# A nanobody against DnaJ C7

The target is DnaJ heat shock protein family (Hsp40) member C7.

Target sequence: MAATAECDVVMAATEPELLEDEEAKREAESFKEQGNAYYAKKDYNEAYNYYTKAIDMCPKNASYYGNRAATLMMLGRFREALGDAQQSVRLDDSFVRGHLREGKCHLSLGNAMAACRSFQRALELDHKNAQAQQEIGSQCQKYTSLESAHLVWMRPWSQ

Starting nanobody, numbered sequentially along the chain: QVQLQESGGGLVQAGGSLRLSCAASGTGVWISVMGWYRQAPGKEREFVAAINLGGKTEYADSVKGRFTISRDNAKNTVYLQMNSLKPEDTAVYYCAVLALRLRTGRQEGYWGQGTQVTVSS

Folding the sequences together gives this model.
């Protein structure tokens, strides 16, 4: 589980509003845990439903969108998955897993350059990230090829 | 488009060490490969070392074991640690960058202005 966004904007909340926000957070986490259980059983339709319930309760939690994106990918619904992955990183740009999922979604949709930009962002956030390194090495070789760099660097430049 | 800031050159005695740095910046581009070339007076520019985003490296035979290339992807900065320097390492060292335009994927090469490394015997 990567870093999560706050369920609400609590800095100015009164005591009753704070208690309601805590109940919403508890309900959202309960729905997420149920989604995780269905995901583990490979019941991706039910996992999708429960992650959607978590989002309905706490729509600013980046990890819930990341979980639903992963579920949609398993269902082969790649455009919807990309939308959720993008929302997760919009809510939390430091969410490394969100960027990795966005990249995988782009690959599934045939957009290799967009995928590689997403994997690069993940690597910028976590320079030791093994998945980002592997994806860049295997999926982005034509954009990161040392051989291509030599060909470009050896050409005469005009200023 | 892409601006390169090189530093770290200078005069050093044989057997000494220097560390070169090159920071790349630019809008609308993705900096994919960074490296170093060098040119001694009266000679052709020759490859020294390169490193890609995934950390894969390549070295000229003449510098293997003495030079180490590394990069900081967050800063788009490449480093060349030069140990056990020899007088024949004396040259102008040029940062080289392969950039890709984000809109098109077009590959563009960029060179730094060069930094002098002088190794005295």
């Amino acid at each position: 589980m990567a870093a999560t966004a706050e369920c609400d904007v609590v800095m100015a909340a009164t005591e009753p509003e704070l208690l309601e926000d805590e109940e919403a957070k508890r309900e959202a986490e309960s729905f997420k845990e149920q989604g995780n259980a269905y995901y583990a059983k490979k019941d991706y339709n039910e996992a999708y439903n429960y992650y959607t319930k978590a989002i309905d309760m706490c729509p600013k939690n980046a990890s819930y969108y990341g979980n639903r994106a992963a579920t949609l990918m398993m269902l082969g619904r790649f455009r919807e998955a990309l939308g959720d992955a993008q929302q997760s990183v919009r809510l939390d740009d430091s969410f490394v897993r969100g960027h990795l999922r966005e990249g995988k979604c782009h690959l599934s949709l045939g957009n290799a350059m967009a995928a590689c930009r997403s994997f690069q962002r993940a690597l910028e956030l976590d320079h030791k990230n093994a998945q980002a390194q592997q994806e860049i090495g295997s999926q982005c070789q034509k954009y990161t090829s040392l051989e291509s760099a030599h060909l470009v660097w050896m050409r005469p430049w005009s200023q | 488009q892409v601006q390169l800031q090189e530093s770290g050159g200078g005069l050093v005695q044989a057997g000494g060490s220097l560390r070169l740095s090159c920071a790349a910046s630019g809008t609308g581009v993705w900096i994919s490969v960074m490296g170093w070339y060098r040119q001694a007076p009266g000679k052709e520019r020759e490859f020294v070392a390169a490193i890609n985003l995934g950390g894969k490296t390549e070295y000229a035979d003449s510098v293997k074991g003495r030079f180490t290339i590394s990069r900081d992807n967050a800063k788009n900065t490449v480093y060349l640690q030069m140990n056990s320097l020899k007088p024949e390492d004396t040259a102008v060292y040029y940062c080289a960058v392969l950039a890709l335009r984000l809109r098109t994927g077009r590959q563009e090469g960029y060179w730094g202005q060069g930094t002098q490394v002088t190794v005295s015997s």

All structures and outcomes here are computed predictions, plausible but untested by experiment.

## CDR3 and the target's M113–R117 patch

Round 1 makes the replacements I51L/L102F in the binder, and predicted affinity is essentially unchanged. In CDR2, leucine at 51 only grazes target L146, as isoleucine does. In CDR3, phenylalanine at 102 takes over leucine's contact with target R117 and finds no further partner. The starting design remains the incumbent, the best design so far and the basis for the next round.

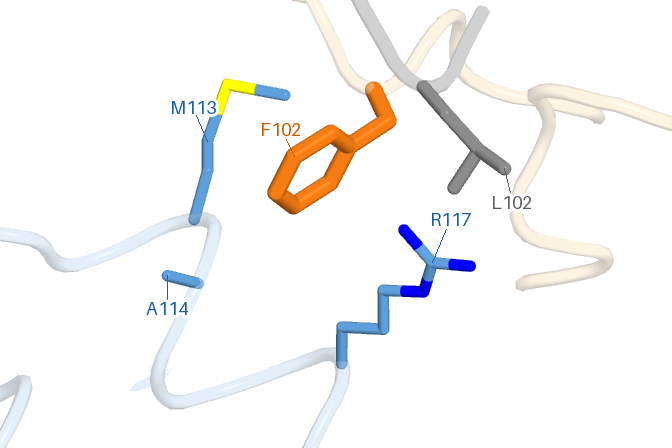
L102F beside target M113, A114 and R117, with the old side chain gray, the new one orange and target residues blue. These views use one predicted model apiece and draw its polar contacts as dashes; a bond that most other predictions lack is treated as absent in the text.

Round 2 tries Y110A in CDR3 and comes out level with the incumbent. Neither tyrosine nor alanine keeps a lasting contact with the target, which probably explains why the ring is dispensable. The replacement is not kept.

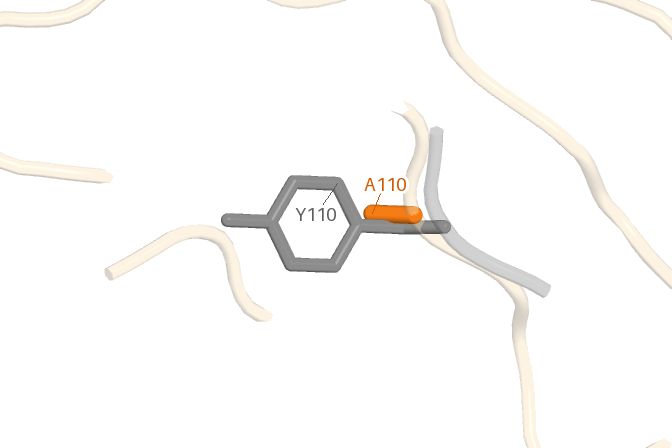
Y110A, with no target residue near enough to draw.

In round 3, G105W leaves predicted affinity about where it was. The CDR3 glycine scarcely reaches target M113, whereas tryptophan lies against both M113 and R117. Added contact evidently need not bring an advantage, and G105 stays.

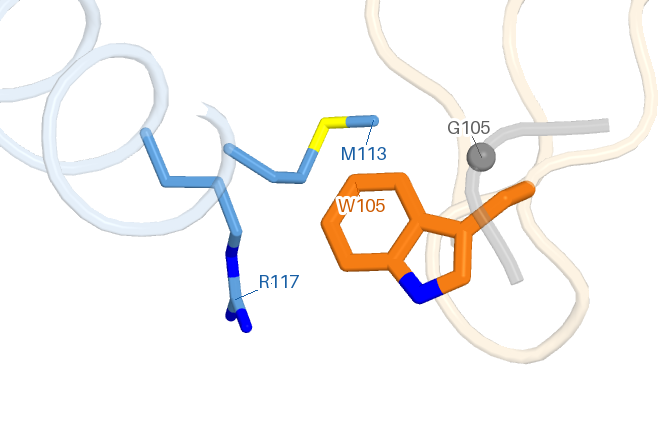
G105W with target M113 and R117.

Round 4 tests T104F, which makes no appreciable difference to the prediction. This CDR3 position has no stable partner on the target with either side chain, so the added hydrophobic surface seems to go unused. The incumbent stands.

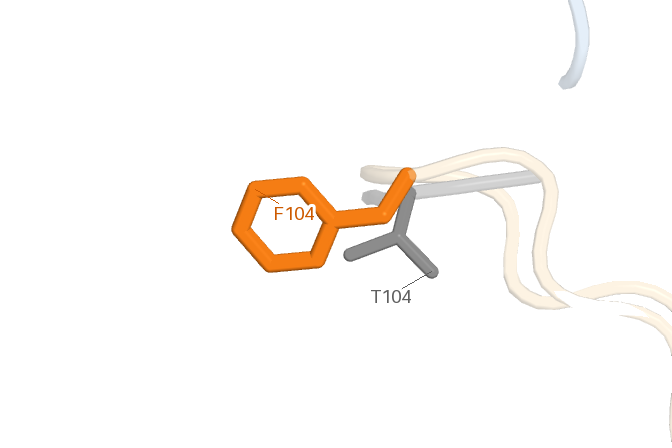
T104F, with the old binder superposed on the new pose and no target residue within drawing range.

## The loops around target Q120, Y143 and T144

Round 5 combines S32N/R101D/Q107E/G109A and comes out behind in the prediction. In the incumbent, S32 of CDR1 and Q107 of CDR3 hydrogen-bond to the backbone of target Y143 and K142, respectively, while R101 and G109 only skim the target. The variant cannot be placed reliably, so its contacts are unknown. Glutamate lacks glutamine's donor group and asparagine is longer than serine, so either bond could suffer, but no single replacement can be blamed. All are dropped.

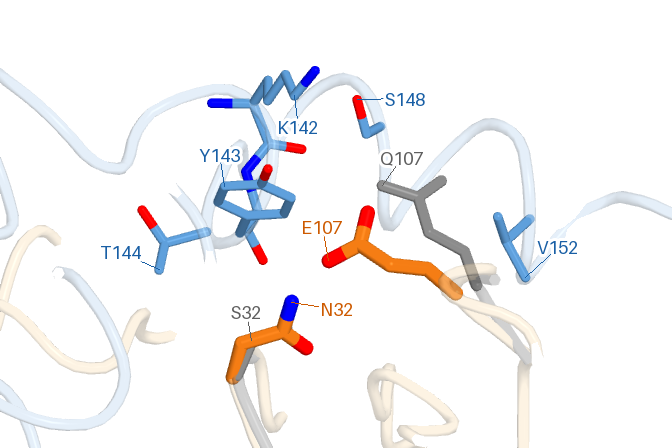
Q107E and S32N, overlaid on the earlier design's pose, with target K142, Y143, T144, S148 and V152.

With W30F/N52L/L53S/G109D in round 6, predicted affinity decreases. The incumbent's W30, in CDR1, rests against target C116, Q120, Y143 and T144 and hydrogen-bonds to Q120. In CDR2, N52 bonds to the backbone of T144, and L53 covers Q120 and T144. The variant's pose is uncertain, but phenylalanine and leucine cannot supply those side-chain hydrogen bonds, and serine offers less packing surface. Any of these losses might contribute, and the set is discarded.

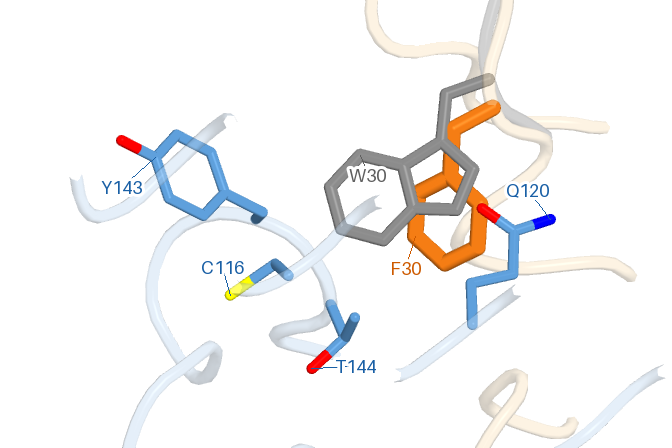
W30F, overlaid on the earlier design's pose, with target C116, Q120, Y143 and T144.

Round 7 introduces G54V/A96V, and predicted affinity increases. In CDR2, glycine at 54 hardly meets target I136, but valine settles against both L123 and I136. In CDR3, valine at 96 keeps alanine's contact with target W153 using a larger side chain. Elsewhere, binder Q107 gains contact with V152, and binder W111 a hydrogen bond to the backbone of W153. Both valines plausibly fill space beside hydrophobic target residues, though their contributions cannot be separated. This variant becomes the incumbent.

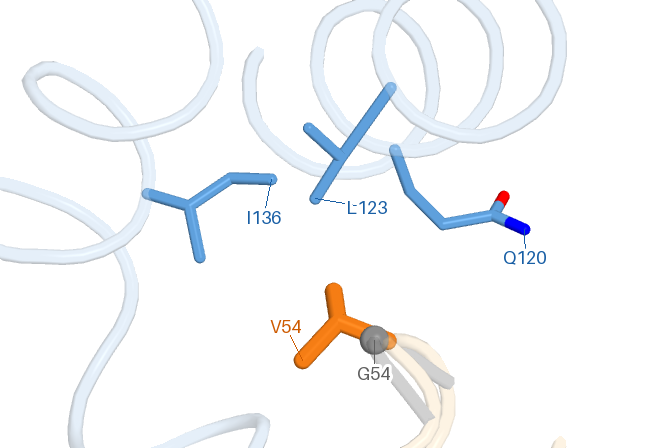
G54V with target Q120, L123 and I136, the old binder superposed on the new pose.

Round 8 brings W30M/L53P/L98F/L102M, which comes out ahead in the prediction. M30 keeps the partners that tryptophan has in the current incumbent: target M113, C116, R117 and Y143. P53 still meets Q120 and T144, and M102 still meets M113 and R117. In CDR3, F98 adds target S148 to leucine's contacts with A149, V152 and W153.

The backbone of binder I31 also gains a hydrogen bond to Q120, while Q107 lets go of V152. Broader coverage of the helix by the phenyl ring, or a better seating of CDR1, could explain the gain. All four replacements are carried forward.

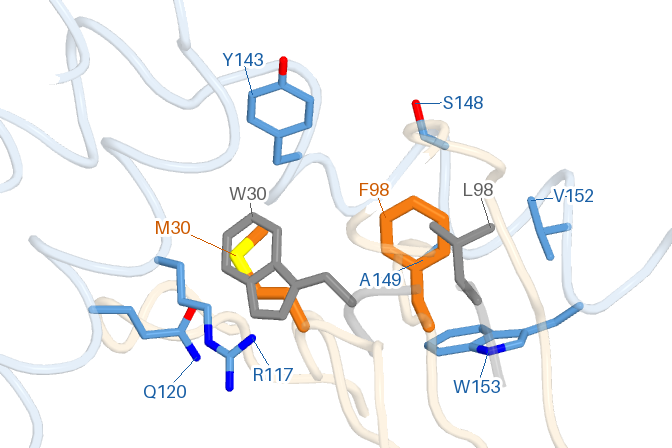
W30M and L98F with target R117, Q120, Y143, S148, A149, V152 and W153.

## The target segment from Y143 to W153

In round 9, V97I/F98H falls behind the new incumbent in the prediction. Position 97 bonds to target W153 through its backbone, and isoleucine preserves that bond. Histidine at 98 retains A149, V152 and W153 but loses S148. Binder M30 also parts from Y143, and W111 from W157. A smaller, more polar ring may suit this largely hydrophobic helix face less well, although V97I could share the cost. Neither is kept.

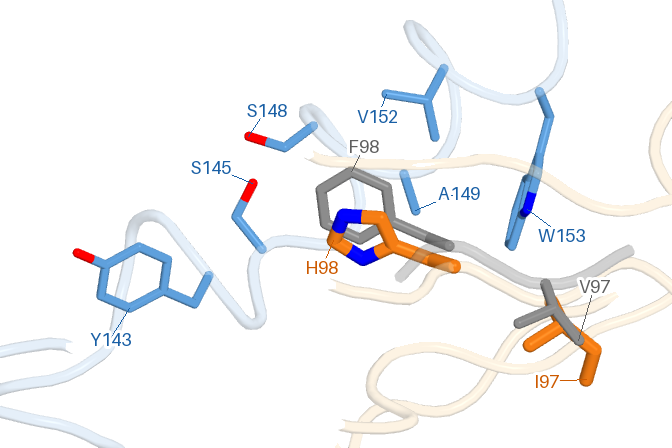
F98H and V97I with target Y143, S145, S148, A149, V152 and W153.

Round 10 tests V33W/M102D, and predicted affinity decreases sharply. V33, in CDR1, sits among target T144, L146, A149 and W153. Tryptophan adds contact with S145 and bonds to the backbone of T144, but binder N52 loses its own bond there, P53 leaves T144, and A50 leaves W153. This suggests that the large ring crowds its neighbors. Aspartate at 102 forms a salt bridge with target R117 while giving up M113. Despite its new polar contacts, the pair is rejected.

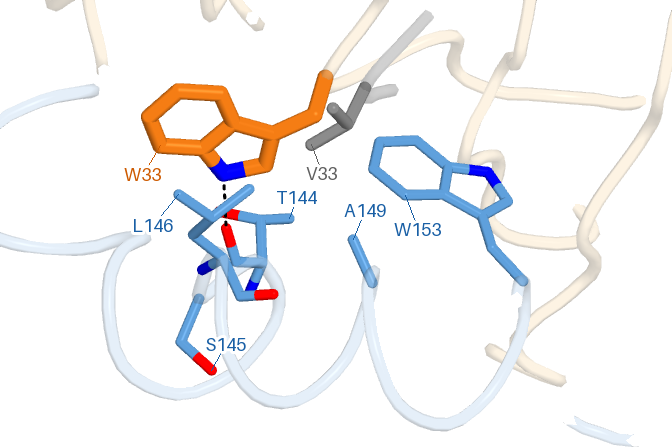
V33W with target T144, S145, L146, A149 and W153.

Round 11 changes CDR2 with N52L/T57M and comes out far behind in the prediction. Leucine touches target L146 but cannot make asparagine's hydrogen bond to the T144 backbone. Methionine at 57 loses threonine's marginal contact with L146, while binder K56 separates from L146 and L100 from M113. The missing hydrogen bond is a likely cause, though this pair does not isolate it. The incumbent is retained.

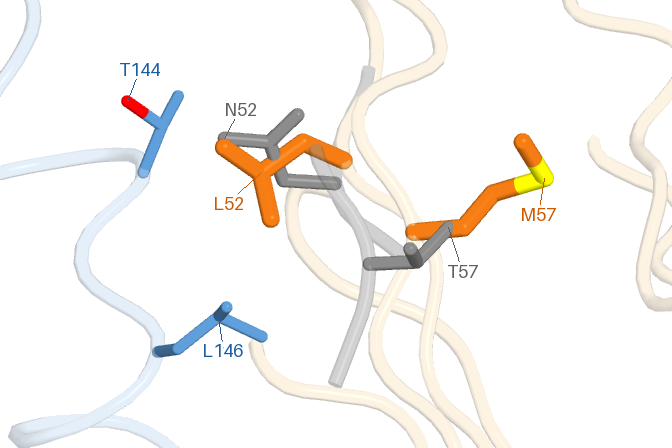
N52L and T57M with target T144 and L146.

For S32F/M102Y, in round 12, the decrease in predicted affinity is large. Phenylalanine lies against target Y143 and T144 but forfeits serine's bond to the Y143 backbone. Tyrosine at 102 keeps R117 and loses M113. Binder F98 gains Y143, yet M30 loses both C116 and Y143, and framework R45 loses W157. Bulk at 32 may unseat CDR1, with the change at 102 possibly adding to the damage. Both are set aside.

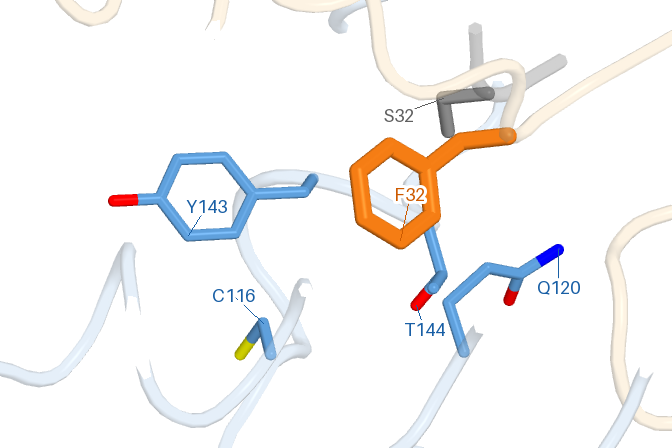
S32F with target C116, Q120, Y143 and T144.

Round 13 pairs N52S/E108W, and the variant comes out behind in the prediction. Serine only brushes target T144 and L146, without the backbone hydrogen bond. Position 108, in CDR3, stays at the fringe of V152 with either residue. Binder F98 picks up Y143, while M30 loses R117 and K56 loses L146. Serine is polar but probably too short to stand in for asparagine, although E108W is not tested alone. The incumbent holds.

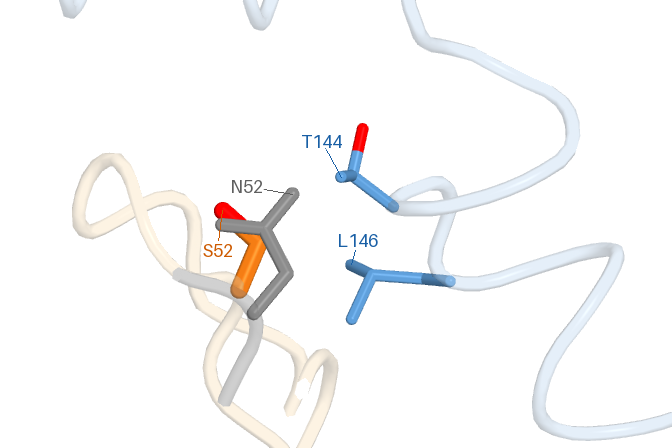
N52S with target T144 and L146.

Round 14 applies A50V/E58W/F98W/L100G, and predicted affinity decreases steeply. In the incumbent's CDR2, A50 touches target W153 and E58 hydrogen-bonds to H150. In CDR3, F98 covers the same helix, and L100 meets M113 and Y143. No dependable pose emerges for the variant. Enlarging three side chains around one helix may overfill the site, and glycine may loosen CDR3, but these remain conjectures. None is adopted.

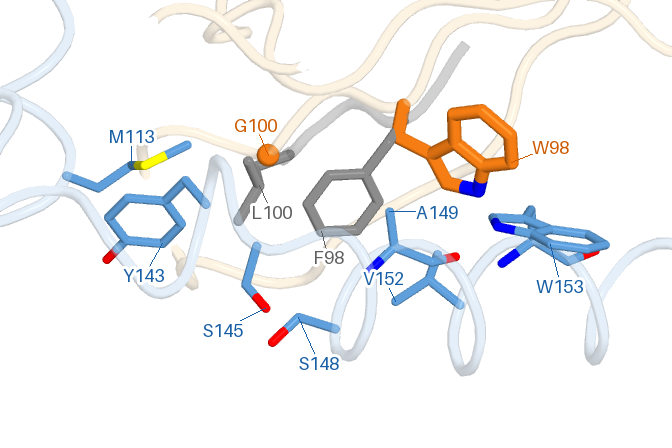
F98W and L100G, overlaid on the earlier design's pose, with target M113, Y143, S145, S148, A149, V152 and W153.

In round 15, G109A alone roughly ties with the incumbent. The added methyl group turns a glancing approach to target V152 and W153 into packing, and binder Q107 regains V152, but W111 loses its bond to the W153 backbone. These changes may offset one another. The tie also hints that G109A is not the source of the loss in round 5, although the background differs. G109 stays.

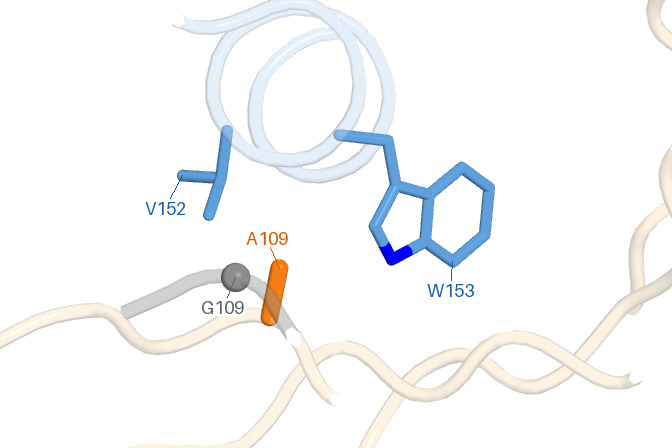
G109A with target V152 and W153.

## CDR2 and CDR3 beside target Y143–L146

Round 16 makes N52S/P53G/E58V/V97T, which lands far behind in the prediction. The original residues all engage the target: N52 bonds to T144, P53 rests on Q120 and T144, E58 bonds to H150, and the backbone of V97 bonds to W153. The variant has no trustworthy placement to compare. Lost side-chain hydrogen bonds and a more flexible CDR2 are reasonable suspects, and the incumbent is unchanged.

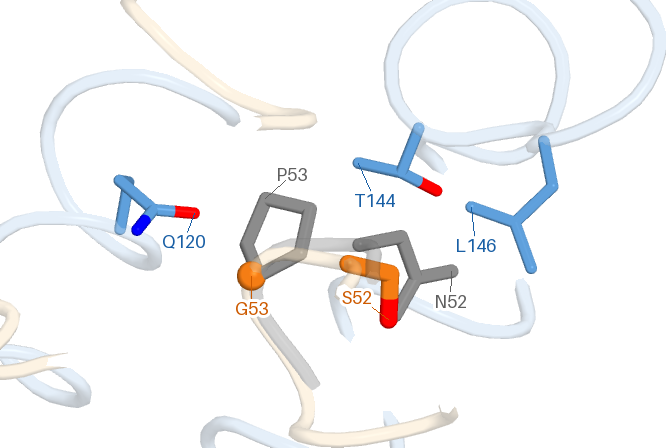
P53G and N52S, overlaid on the earlier design's pose, with target Q120, T144 and L146.

Round 17 tests N52E by itself, and predicted affinity decreases. Glutamate lies along target T144, S145 and L146, bonding to the backbone of L146 instead of T144. It also brings a negative charge close to target E147. Binder F98 gains Y143, but L100 loses M113, and W111 loses W157 and its bond to W153. Charge repulsion and the displaced hydrogen bond probably both matter. N52 stays, and this single replacement gives the most direct evidence in its favor.

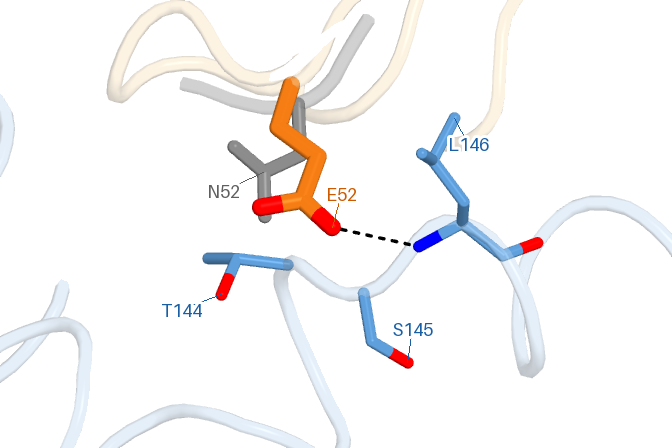
N52E with target T144, S145 and L146.

With L100T in round 18, predicted affinity increases. Threonine keeps leucine's contact with target Y143 and gives up M113. Binder S32 now leans on T144, and Q107 bonds to the backbone of K142. Meanwhile, R45 and W111 lose W157, and W111 loses its bond to W153. The smaller side chain may let the loops settle against K142–T144, though such mixed changes do not fully explain the gain. T100 is kept.

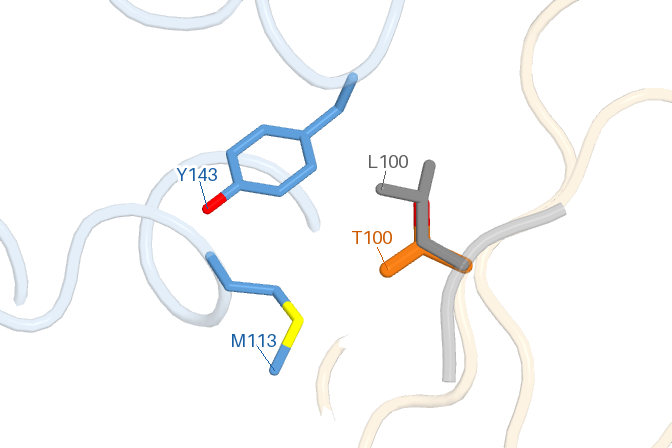
L100T with target M113 and Y143.

## The interface as a whole

The best design carries W30M/L53P/G54V/A96V/L98F/L100T/L102M. It comes out far ahead of the starting nanobody in the prediction, with a confidently modelled interface.

Final sequence: QVQLQESGGGLVQAGGSLRLSCAASGTGVMISVMGWYRQAPGKEREFVAAINPVGKTEYADSVKGRFTISRDNAKNTVYLQMNSLKPEDTAVYYCVVFATRMRTGRQEGYWGQGTQVTVSS

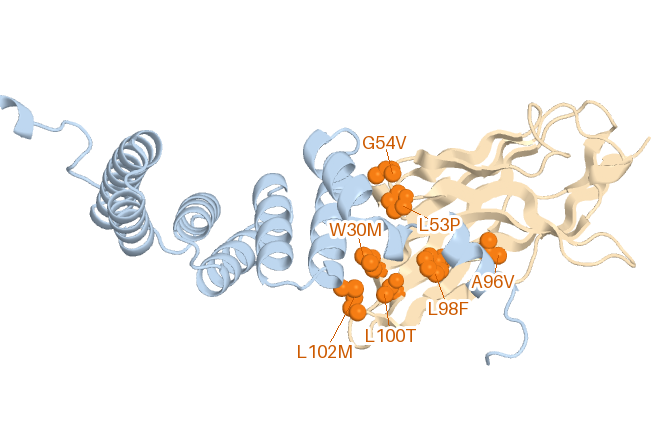
The whole final complex, with the target pale blue, the binder pale orange and side chains that differ from the start as orange spheres.

The predictions favor a binder that surrounds target W153 with hydrophobic side chains: compact ones at V33, A50 and V96, and aromatic ones at Y37, F98 and W111. The backbone of V97 bonds to W153, while Y37 and E58 offer hydrogen bonds to neighboring H150.

Along the target's K142–T144 backbone, they favor neutral polar side chains of suitable length: Q107, S32 and especially N52. Every variant that replaces one of these comes out behind, although only position 52 is tested alone.

On the remaining helices, the favored design uses moderately sized nonpolar residues: M30 against target C116 and Y143, M102 against M113 and R117, P53 against Q120, and V54 against Q133 and I136. These arrive in groups, so their individual worth is uncertain. The preference for threonine over leaucine at 100, beside Y143, is the only gain traced to a single replacement.

The predictions argue against a negative charge at binder position 52 and, less directly, against large rings at 32 or 33 and histidine at 98. Aromatic bulk at 104 or 105 brings no evident benefit. Overall, they favor modest additions of packing that leave the hydrogen bonds to the target's Y143 and T144 backbone intact.